Designing a minibinder against methylglyoxal synthase

The target was methylglyoxal synthase from Reinekea thalattae. Its binding site was largely helical, with hydrophobic patches set among polar and charged side chains.

Target sequence: MKGKRNIALVAHDNKKKDLVEWAMQKQPLFETIGIFATGTTGRLIEEALGRPVQKLLSGPLGGDQQIGAKIAEGEIDLLIFFWDPLEPQPHDPDIKALLRIAALYNIPVACNRASADFMIHSPLLHEGYEREAPDFSLYTERQVATLS

Starting binder, 76 residues: HGGDDDDEELDELLEELEKEALAIYNEYRERFGPDAEETHEIHWELITVLILRGEIKKAKEVIDERAADIEAELAQ

Predicted complex (target, then binder):
Amino acid sequence: MKGKRNIALVAHDNKKKDLVEWAMQKQPLFETIGIFATGTTGRLIEEALGRPVQKLLSGPLGGDQQIGAKIAEGEIDLLIFFWDPLEPQPHDPDIKALLRIAALYNIPVACNRASADFMIHSPLLHEGYEREAPDFSLYTERQVATLS
Amino acid sequence: HGGDDDDEELDELLEELEKEALAIYNEYRERFGPDAEETHEIHWELITVLILRGEIKKAKEVIDERAADIEAELAQ
């Protein structure tokens, strides 16, 4: 993770306005951090911030899955995912699947404004923090123990 | 007893999980279509297994293939 940090910004339909407003408010804190976002959210953020956003597929077309793949490659270092706990819409990105990948690869995740505020204000964002890589050997040890 | 043997067993398990997820995904695509929630769920399981197998490029291809299928159906 040395070099440029990248953050993914994802929201369910009913949370997109909140995410865009948050990004506008906090943009000075992450001007040097690259932004990935799903298609519609990425367009809104790019327009609001006036800076480039790497726009992935829309959520219904698998933009959340693209984020998962980029986390696994080490290309995305932080995830902000404002999901809707009350009224998710059809084809809103799957919160469980994406959070599983993020947890497995040990990247910081914020699922609401409060957590995102803590994340973006942390000095670790810019201090060259090196997160622990995933260790799959624990899964293999369970498999060996089962076979004995 | 080294890690090489452990890695082989994990790889074999993940390979079998990929085969199963792919088979179910293909069945659900035909039964429910590429855009259905059931198809999306099993597609995500397939993507997850591919990522765990370190096949990130293949995972990206499978993501793009379903997206193209959905777009083709919407254009009709």

All structures and outcomes described here are computed predictions, untested by experiment. In the starting model, the binder's second helix laid Trp44 against target Asp64, Gln65, Ala97 and Ile101, while its third helix ran past target Leu61, Gln66 and Glu73. Each variant was made from the best design so far.

The first variant combined L10T in helix 1 with I47G in helix 2. The original leucine grazed target Thr140, and the isoleucine grazed target Gln65. The predicted consequence was greatly weakened binding, and both replacements were dropped. The variant could not be placed reliably on the target. Glycine and threonine both favor helices less than the residues they replaced, so the fold may have suffered.

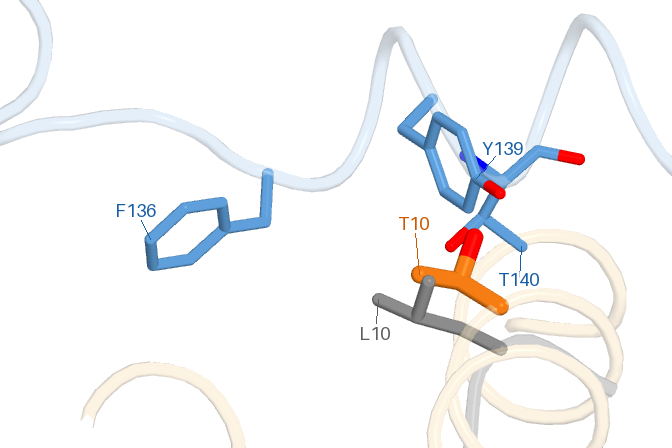
L10T overlaid on the earlier pose near target Phe136, Tyr139 and Thr140, with the old side chain gray, the new one orange and target residues blue. These views use one predicted model apiece and draw its polar contacts as dashes; some don't hold up in repeat predictions, and the text doesn't count them.

H43R and E45I changed helix 2, where the histidine hydrogen-bonded to target Gln65 and the glutamate lightly touched target Arg100. Scoring placed this variant far below the starting design. No dependable binding arrangement emerged. A long arginine might have fitted poorly beside target Gln65, but the two effects could not be separated.

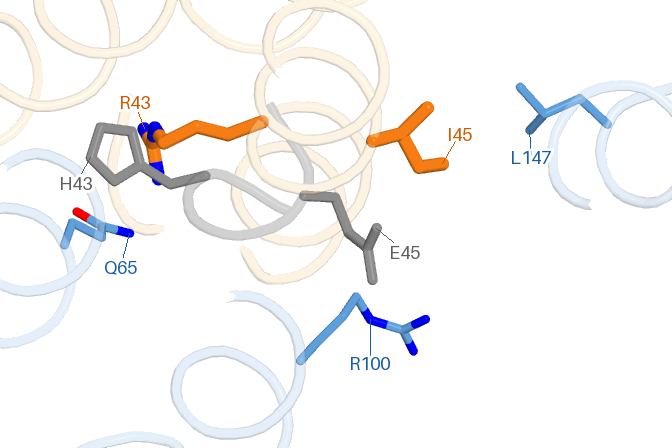
H43R and E45I with target Gln65, Arg100 and Leu147.

G2H altered a loop residue with no lasting target contact, and E71L replaced a helix 3 glutamate lying against target Leu61. With these replacements, predicted affinity climbed, and both were carried forward. Binder His2 stayed off the target, Leu71 packed against target Leu61, and binder Ile51 gained contact with target Ala72. Leucine was probably a better neighbor for a hydrophobic side chain than a charged carboxylate had been.

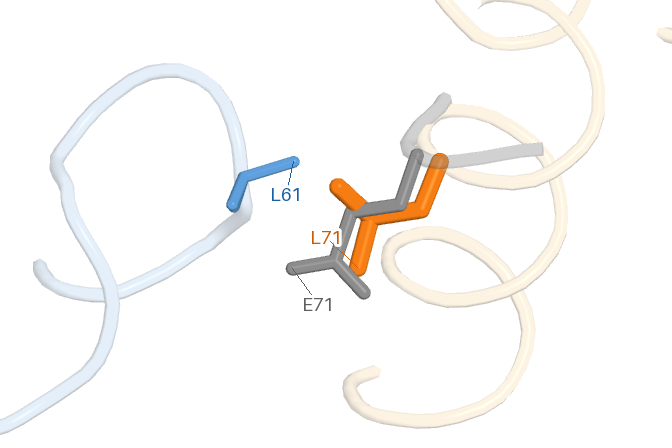
E71L beside target Leu61.

I51V shortened a helix 2 residue resting on target Ala72 and Tyr105, while K60S removed a helix 3 lysine that formed a salt bridge with target Glu73. The pair weakened modelled binding and was discarded. The valine kept both partners, but the serine made no steady contact, and binder Trp44 lost target Ile101. Losing the reach of the lysine was a plausible cause.

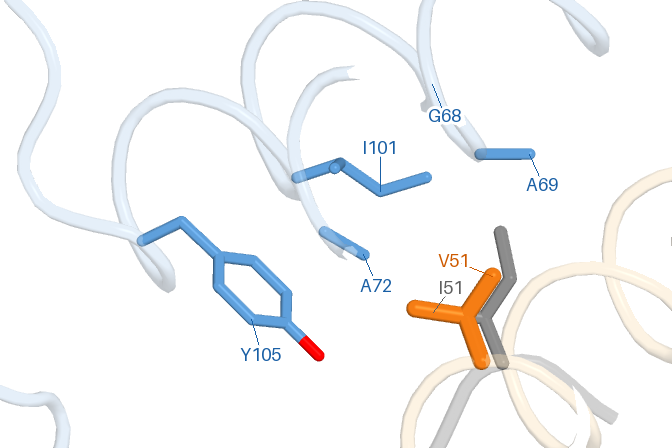
I51V among target Ala69, Ala72, Ile101 and Tyr105.

Next came L17R, at a helix 1 leucine that brushed target Val144, and I56F, at a helix 3 isoleucine packed against target Glu73. The prediction put this variant about level with the best design so far, which was retained. The arginine made only glancing contacts, while the phenylalanine added target Ala72. Binder Leu10 and Ile51 gained packing too, but Lys60 lost its salt bridge, so gains and losses may have cancelled.

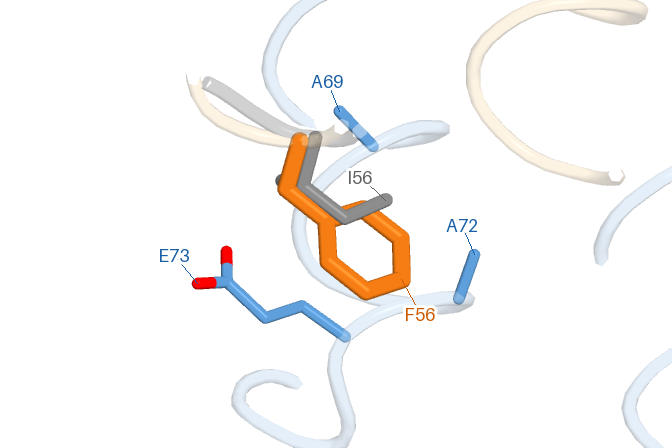
I56F with target Ala69, Ala72 and Glu73.

I56K replaced the same isoleucine beside target Glu73, and R66N replaced a helix 3 arginine that skimmed target Pro60, Leu61, Gly62 and Gln65. Predicted affinity fell sharply, and neither was kept. The new lysine lay against target Glu73 without forming a salt bridge, binder Lys60 lost its own, and the asparagine made no steady contact. That bridge had also vanished in the previous variant, so its loss alone seemed insufficient. A charge at a hydrophobic position, or removal of the arginine, may have added to the cost.

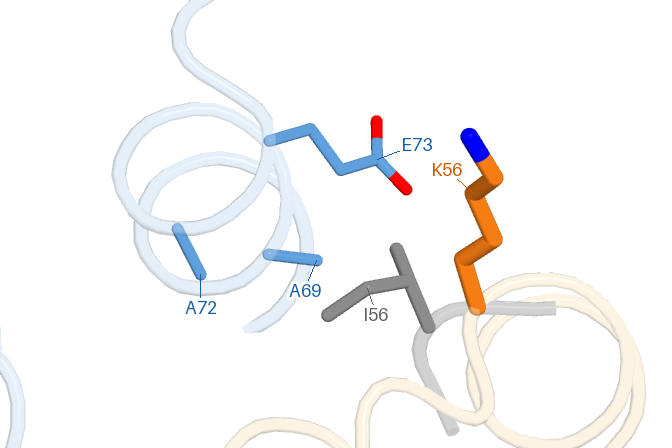
I56K with target Ala69, Ala72 and Glu73.

D5N changed a helix 1 residue without a target partner, and K60Y replaced the lysine paired with target Glu73. The computed consequence was strengthened binding, and both replacements were adopted. Binder Asn5 remained uninvolved, whereas Tyr60 lay across target Ala69, Lys70 and Glu73, hydrogen-bonding to the latter two. Binder Ile51 also reached target Ala69. Tyrosine likely suited this patch of mixed charge because it offered a broad ring and a neutral hydroxyl.

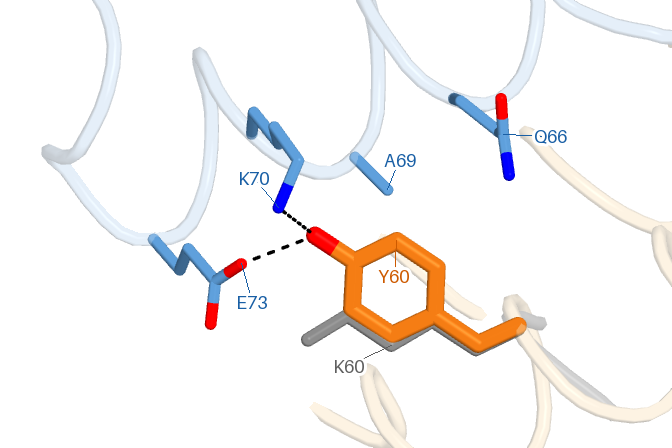
K60Y with target Gln66, Ala69, Lys70 and Glu73.

E45Q was then paired with I51V. The glutamate by now rested on target Leu147, and the isoleucine on target Ala69, Ala72 and Tyr105. Scoring placed the variant roughly even with the best design so far, and it was set aside. The glutamine lost its partner, and the valine kept only the alanines, suggesting that neither lost contact was essential.

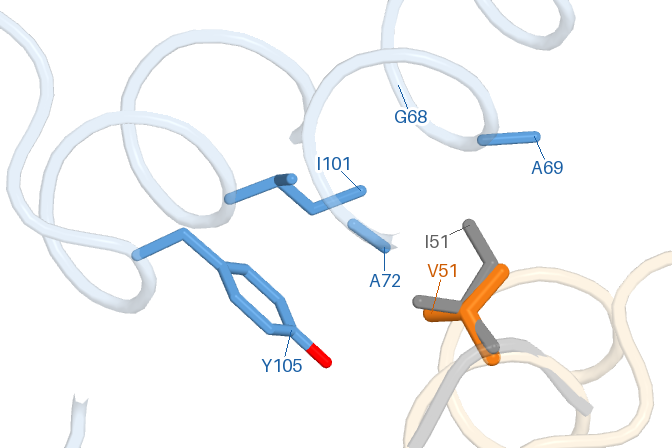
I51V near target Ala69, Ala72 and Tyr105.

T48I replaced a helix 2 threonine that just reached target Ile101, and A67T a helix 3 alanine against target Leu61. Predicted affinity was essentially preserved, and neither was adopted. The isoleucine packed against target Arg100 and Ile101, while the new threonine met target Leu57 and hydrogen-bonded to the backbone of Leu61. Binder Tyr60 lost its packing on target Lys70, perhaps offsetting these additions.

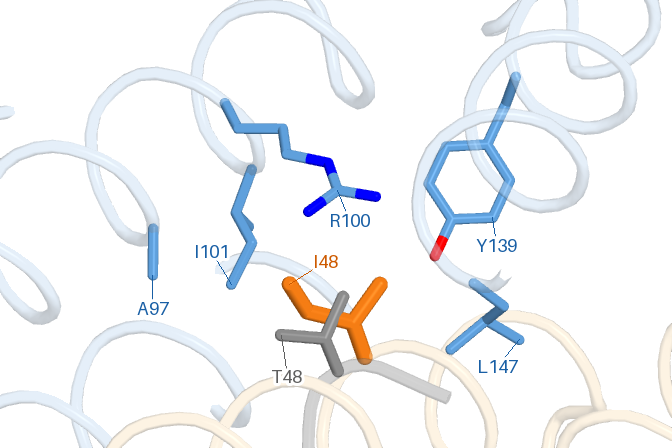
T48I with target Ala97, Arg100 and Ile101.

D6N changed a helix 1 aspartate that grazed target Thr140, and E45R the glutamate on target Leu147. Together they left modelled binding about the same and were not retained. The asparagine hydrogen-bonded to the backbone of target Ser137, and the arginine lay against target Ser148. Such contacts near the end of the target chain may have been too peripheral to matter.

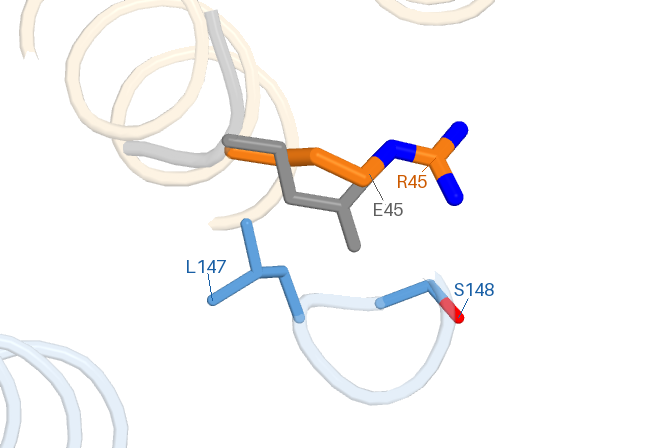
E45R with target Leu147 and Ser148.

E45Y again replaced the glutamate on target Leu147, this time with V49E, at a helix 2 valine lacking steady target contact. The calculation ranked the pair below the best design so far, so it was dropped. The tyrosine found no partner, the new glutamate only brushed target Tyr139, and binder Ile51 lost target Ala72. Since binder position 45 had lost its contact before without evident cost, a charge at position 49 was a reasonable suspect, though the tyrosine could not be cleared.

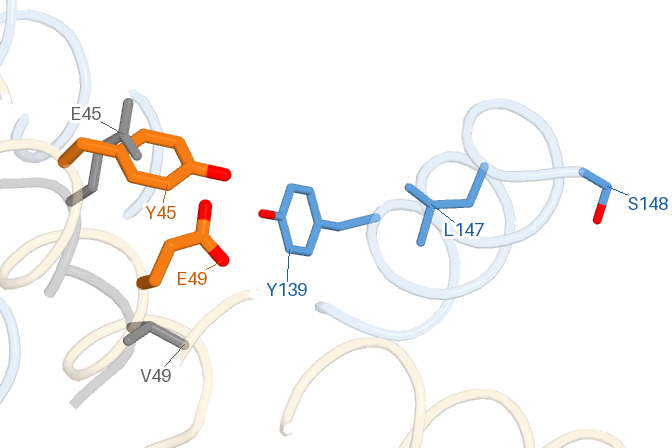
E45Y and V49E with target Tyr139, Leu147 and Ser148.

E41Q altered a helix 2 glutamate on target Pro93, and Y60E removed the tyrosine spanning target Ala69, Lys70 and Glu73. Expected affinity slipped, and the variant was rejected. The glutamine still met the proline. Binder Glu60 formed a salt bridge with target Lys70 but sat close to the negative Glu73, so repulsion and lost ring packing probably outweighed the new pairing.

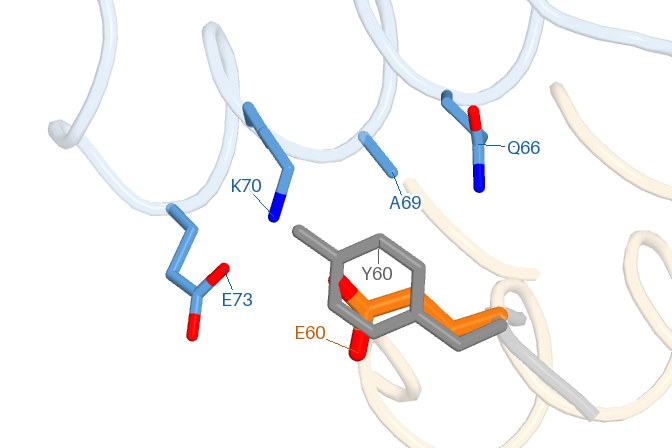
Y60E with target Gln66, Ala69, Lys70 and Glu73.

L14F enlarged a helix 1 leucine with no stable target contact, while I47A trimmed the isoleucine then packed against target Gln65. The predicted result was much weaker binding, and both were discarded. The phenylalanine reached target Tyr139, but the alanine made no lasting contact, and binder Ile51 and Tyr60 each lost some packing. Both variants that shrank binder position 47 thus fared badly, hinting that its bulk mattered, although neither changed it alone.

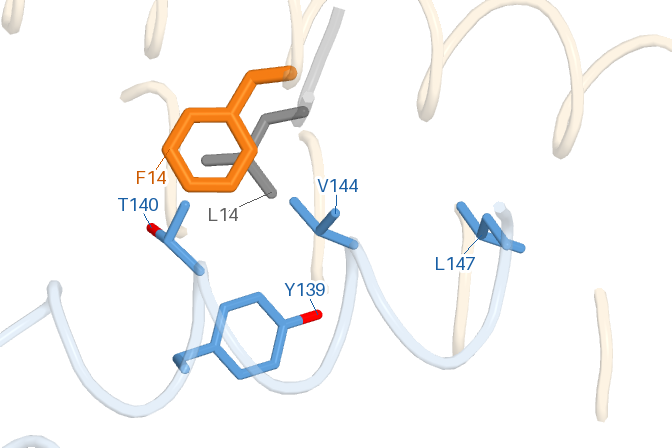
L14F with target Tyr139, Thr140, Val144 and Leu147.

L17F replaced a leucine then lying on target Val144 and Leu147, and D35E a loop aspartate that skimmed target Pro60. Scoring put the variant about level with the best design so far, which stood. The phenylalanine kept only target Leu147, the glutamate had no steady partner, and binder Leu13 lost target Val144. Extra bulk apparently offered little here.

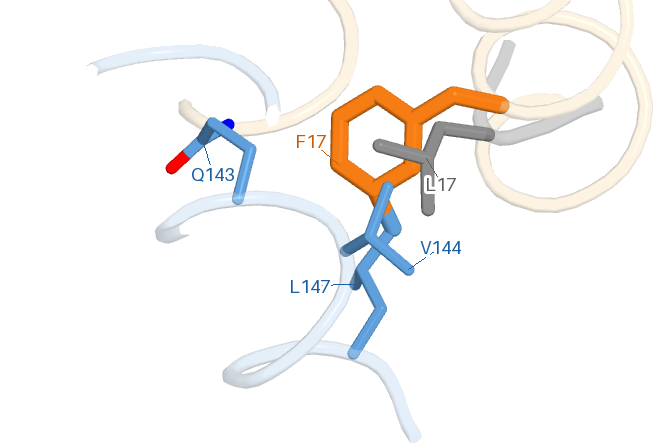
L17F with target Gln143, Val144 and Leu147.

D7S changed a helix 1 aspartate with no regular target partner, and I56F revisited the isoleucine on target Glu73. Computed affinity rose, and both were carried forward. Binder Ser7 made no steady contact, while Phe56 covered target Ala72 and Glu73. Binder Tyr60 gave up its hydrogen bond to target Lys70 and its packing on Glu73. The phenylalanine may have helped more now that binder position 60 had no salt bridge to lose, but its companion replacement also differed from before.

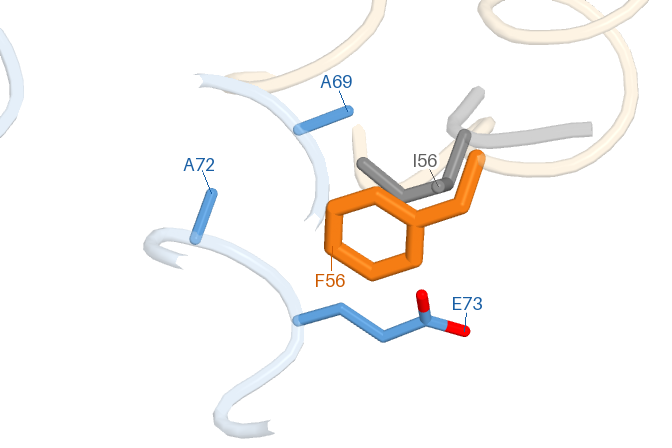
I56F beside target Ala69, Ala72 and Glu73.

D4I altered a loop residue outside the interface, and I51L the isoleucine on target Ala69, Ala72 and Tyr105. Predicted binding was roughly preserved, and neither was kept. The leucine held both alanines and made a backbone hydrogen bond to target Tyr105, and binder Glu45 formed a salt bridge with target Arg100. Packing lost by binder Ile47 and Tyr60 may have balanced these gains.

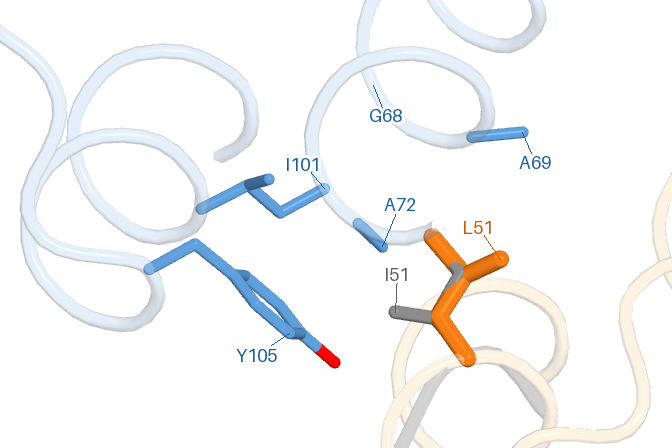
I51L with target Ala69, Ala72 and Tyr105.

T48I and I51L were then combined. The threonine had lightly touched target Ile101 and Gln143, and the isoleucine had covered target Ala69, Ala72 and Tyr105. The model placed this pair on a par with the best design so far, and it was not adopted. Binder Ile48 packed against target Ile101 and Leu51 repeated its previous contacts, but binder Ile47 again lost target Gln65, possibly cancelling any benefit.

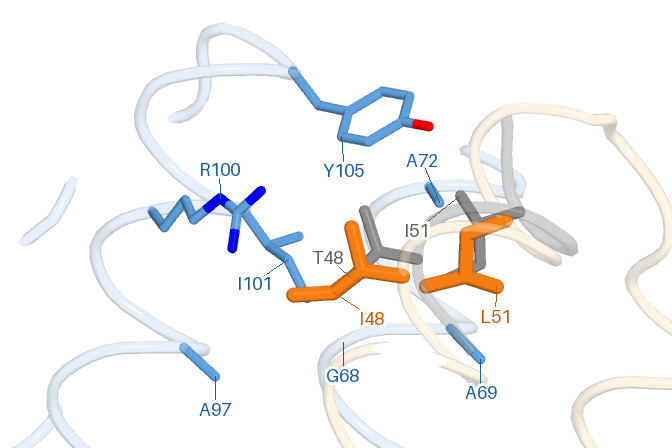
I51L and T48I with target Ala69, Ala72, Ile101 and Tyr105.

H40V replaced a helix 2 histidine that lay on target Pro93 and hydrogen-bonded to Asp94, while I51L again changed the residue on target Ala69, Ala72 and Tyr105. Predicted affinity held about steady, and the pair was set aside. The valine kept only the proline, the leucine kept the alanines, and binder Ile47 once more lost target Gln65. The histidine's hydrogen bond therefore seemed dispensable.

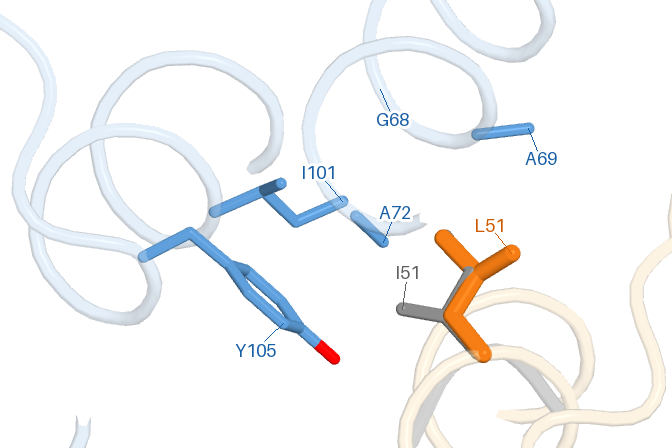
I51L among target Ala69, Ala72, Ile101 and Tyr105.

The best design overall carried G2H, D5N, D7S, I56F, K60Y and E71L. It was predicted to bind far better than the start, with a confidently modelled interface.

Final sequence: HHGDNDSEELDELLEELEKEALAIYNEYRERFGPDAEETHEIHWELITVLILRGEFKKAYEVIDERAADILAELAQ

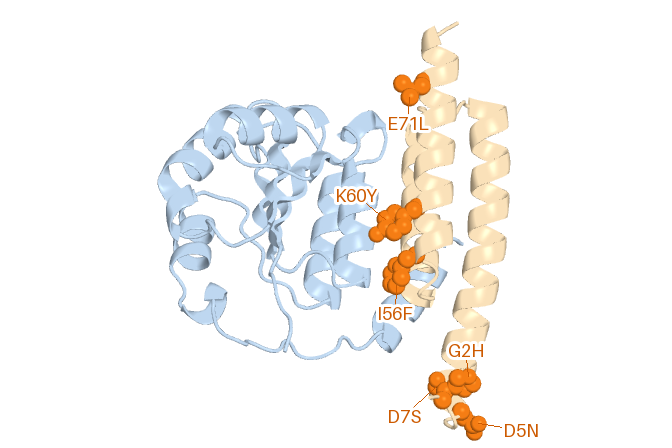
The final complex, with the target pale blue, the binder pale orange and side chains that differ from the start shown as orange spheres.

The predictions favored a largely hydrophobic face built on binder helices 2 and 3. Binder Trp44, which was never varied, sat among target Asp64, Gln65, Pro93, Ala97, Leu98 and Ile101 and hydrogen-bonded to Asp94. Nearby, they favored a bulky residue at binder position 47 by target Gln65, and an aliphatic one at 51 over target Ala69 and Ala72, where neither valine nor leucine improved on isoleucine. Binder Leu10, Leu13, Leu17 and Leu52 covered the target's last helix.

Each improving pair put a hydrophobic or aromatic side chain on binder helix 3: leucine at 71 against target Leu61, tyrosine at 60 by target Lys70 and Glu73, and phenylalanine at 56 over target Ala72. Added contacts from binder positions 6, 45, 48 and 67 brought no clear gain. With the caution that replacements always came in pairs, the predictions favored avoiding small residues at binder position 47, serine or glutamate at 60, and new charges at 43, 49 or 56.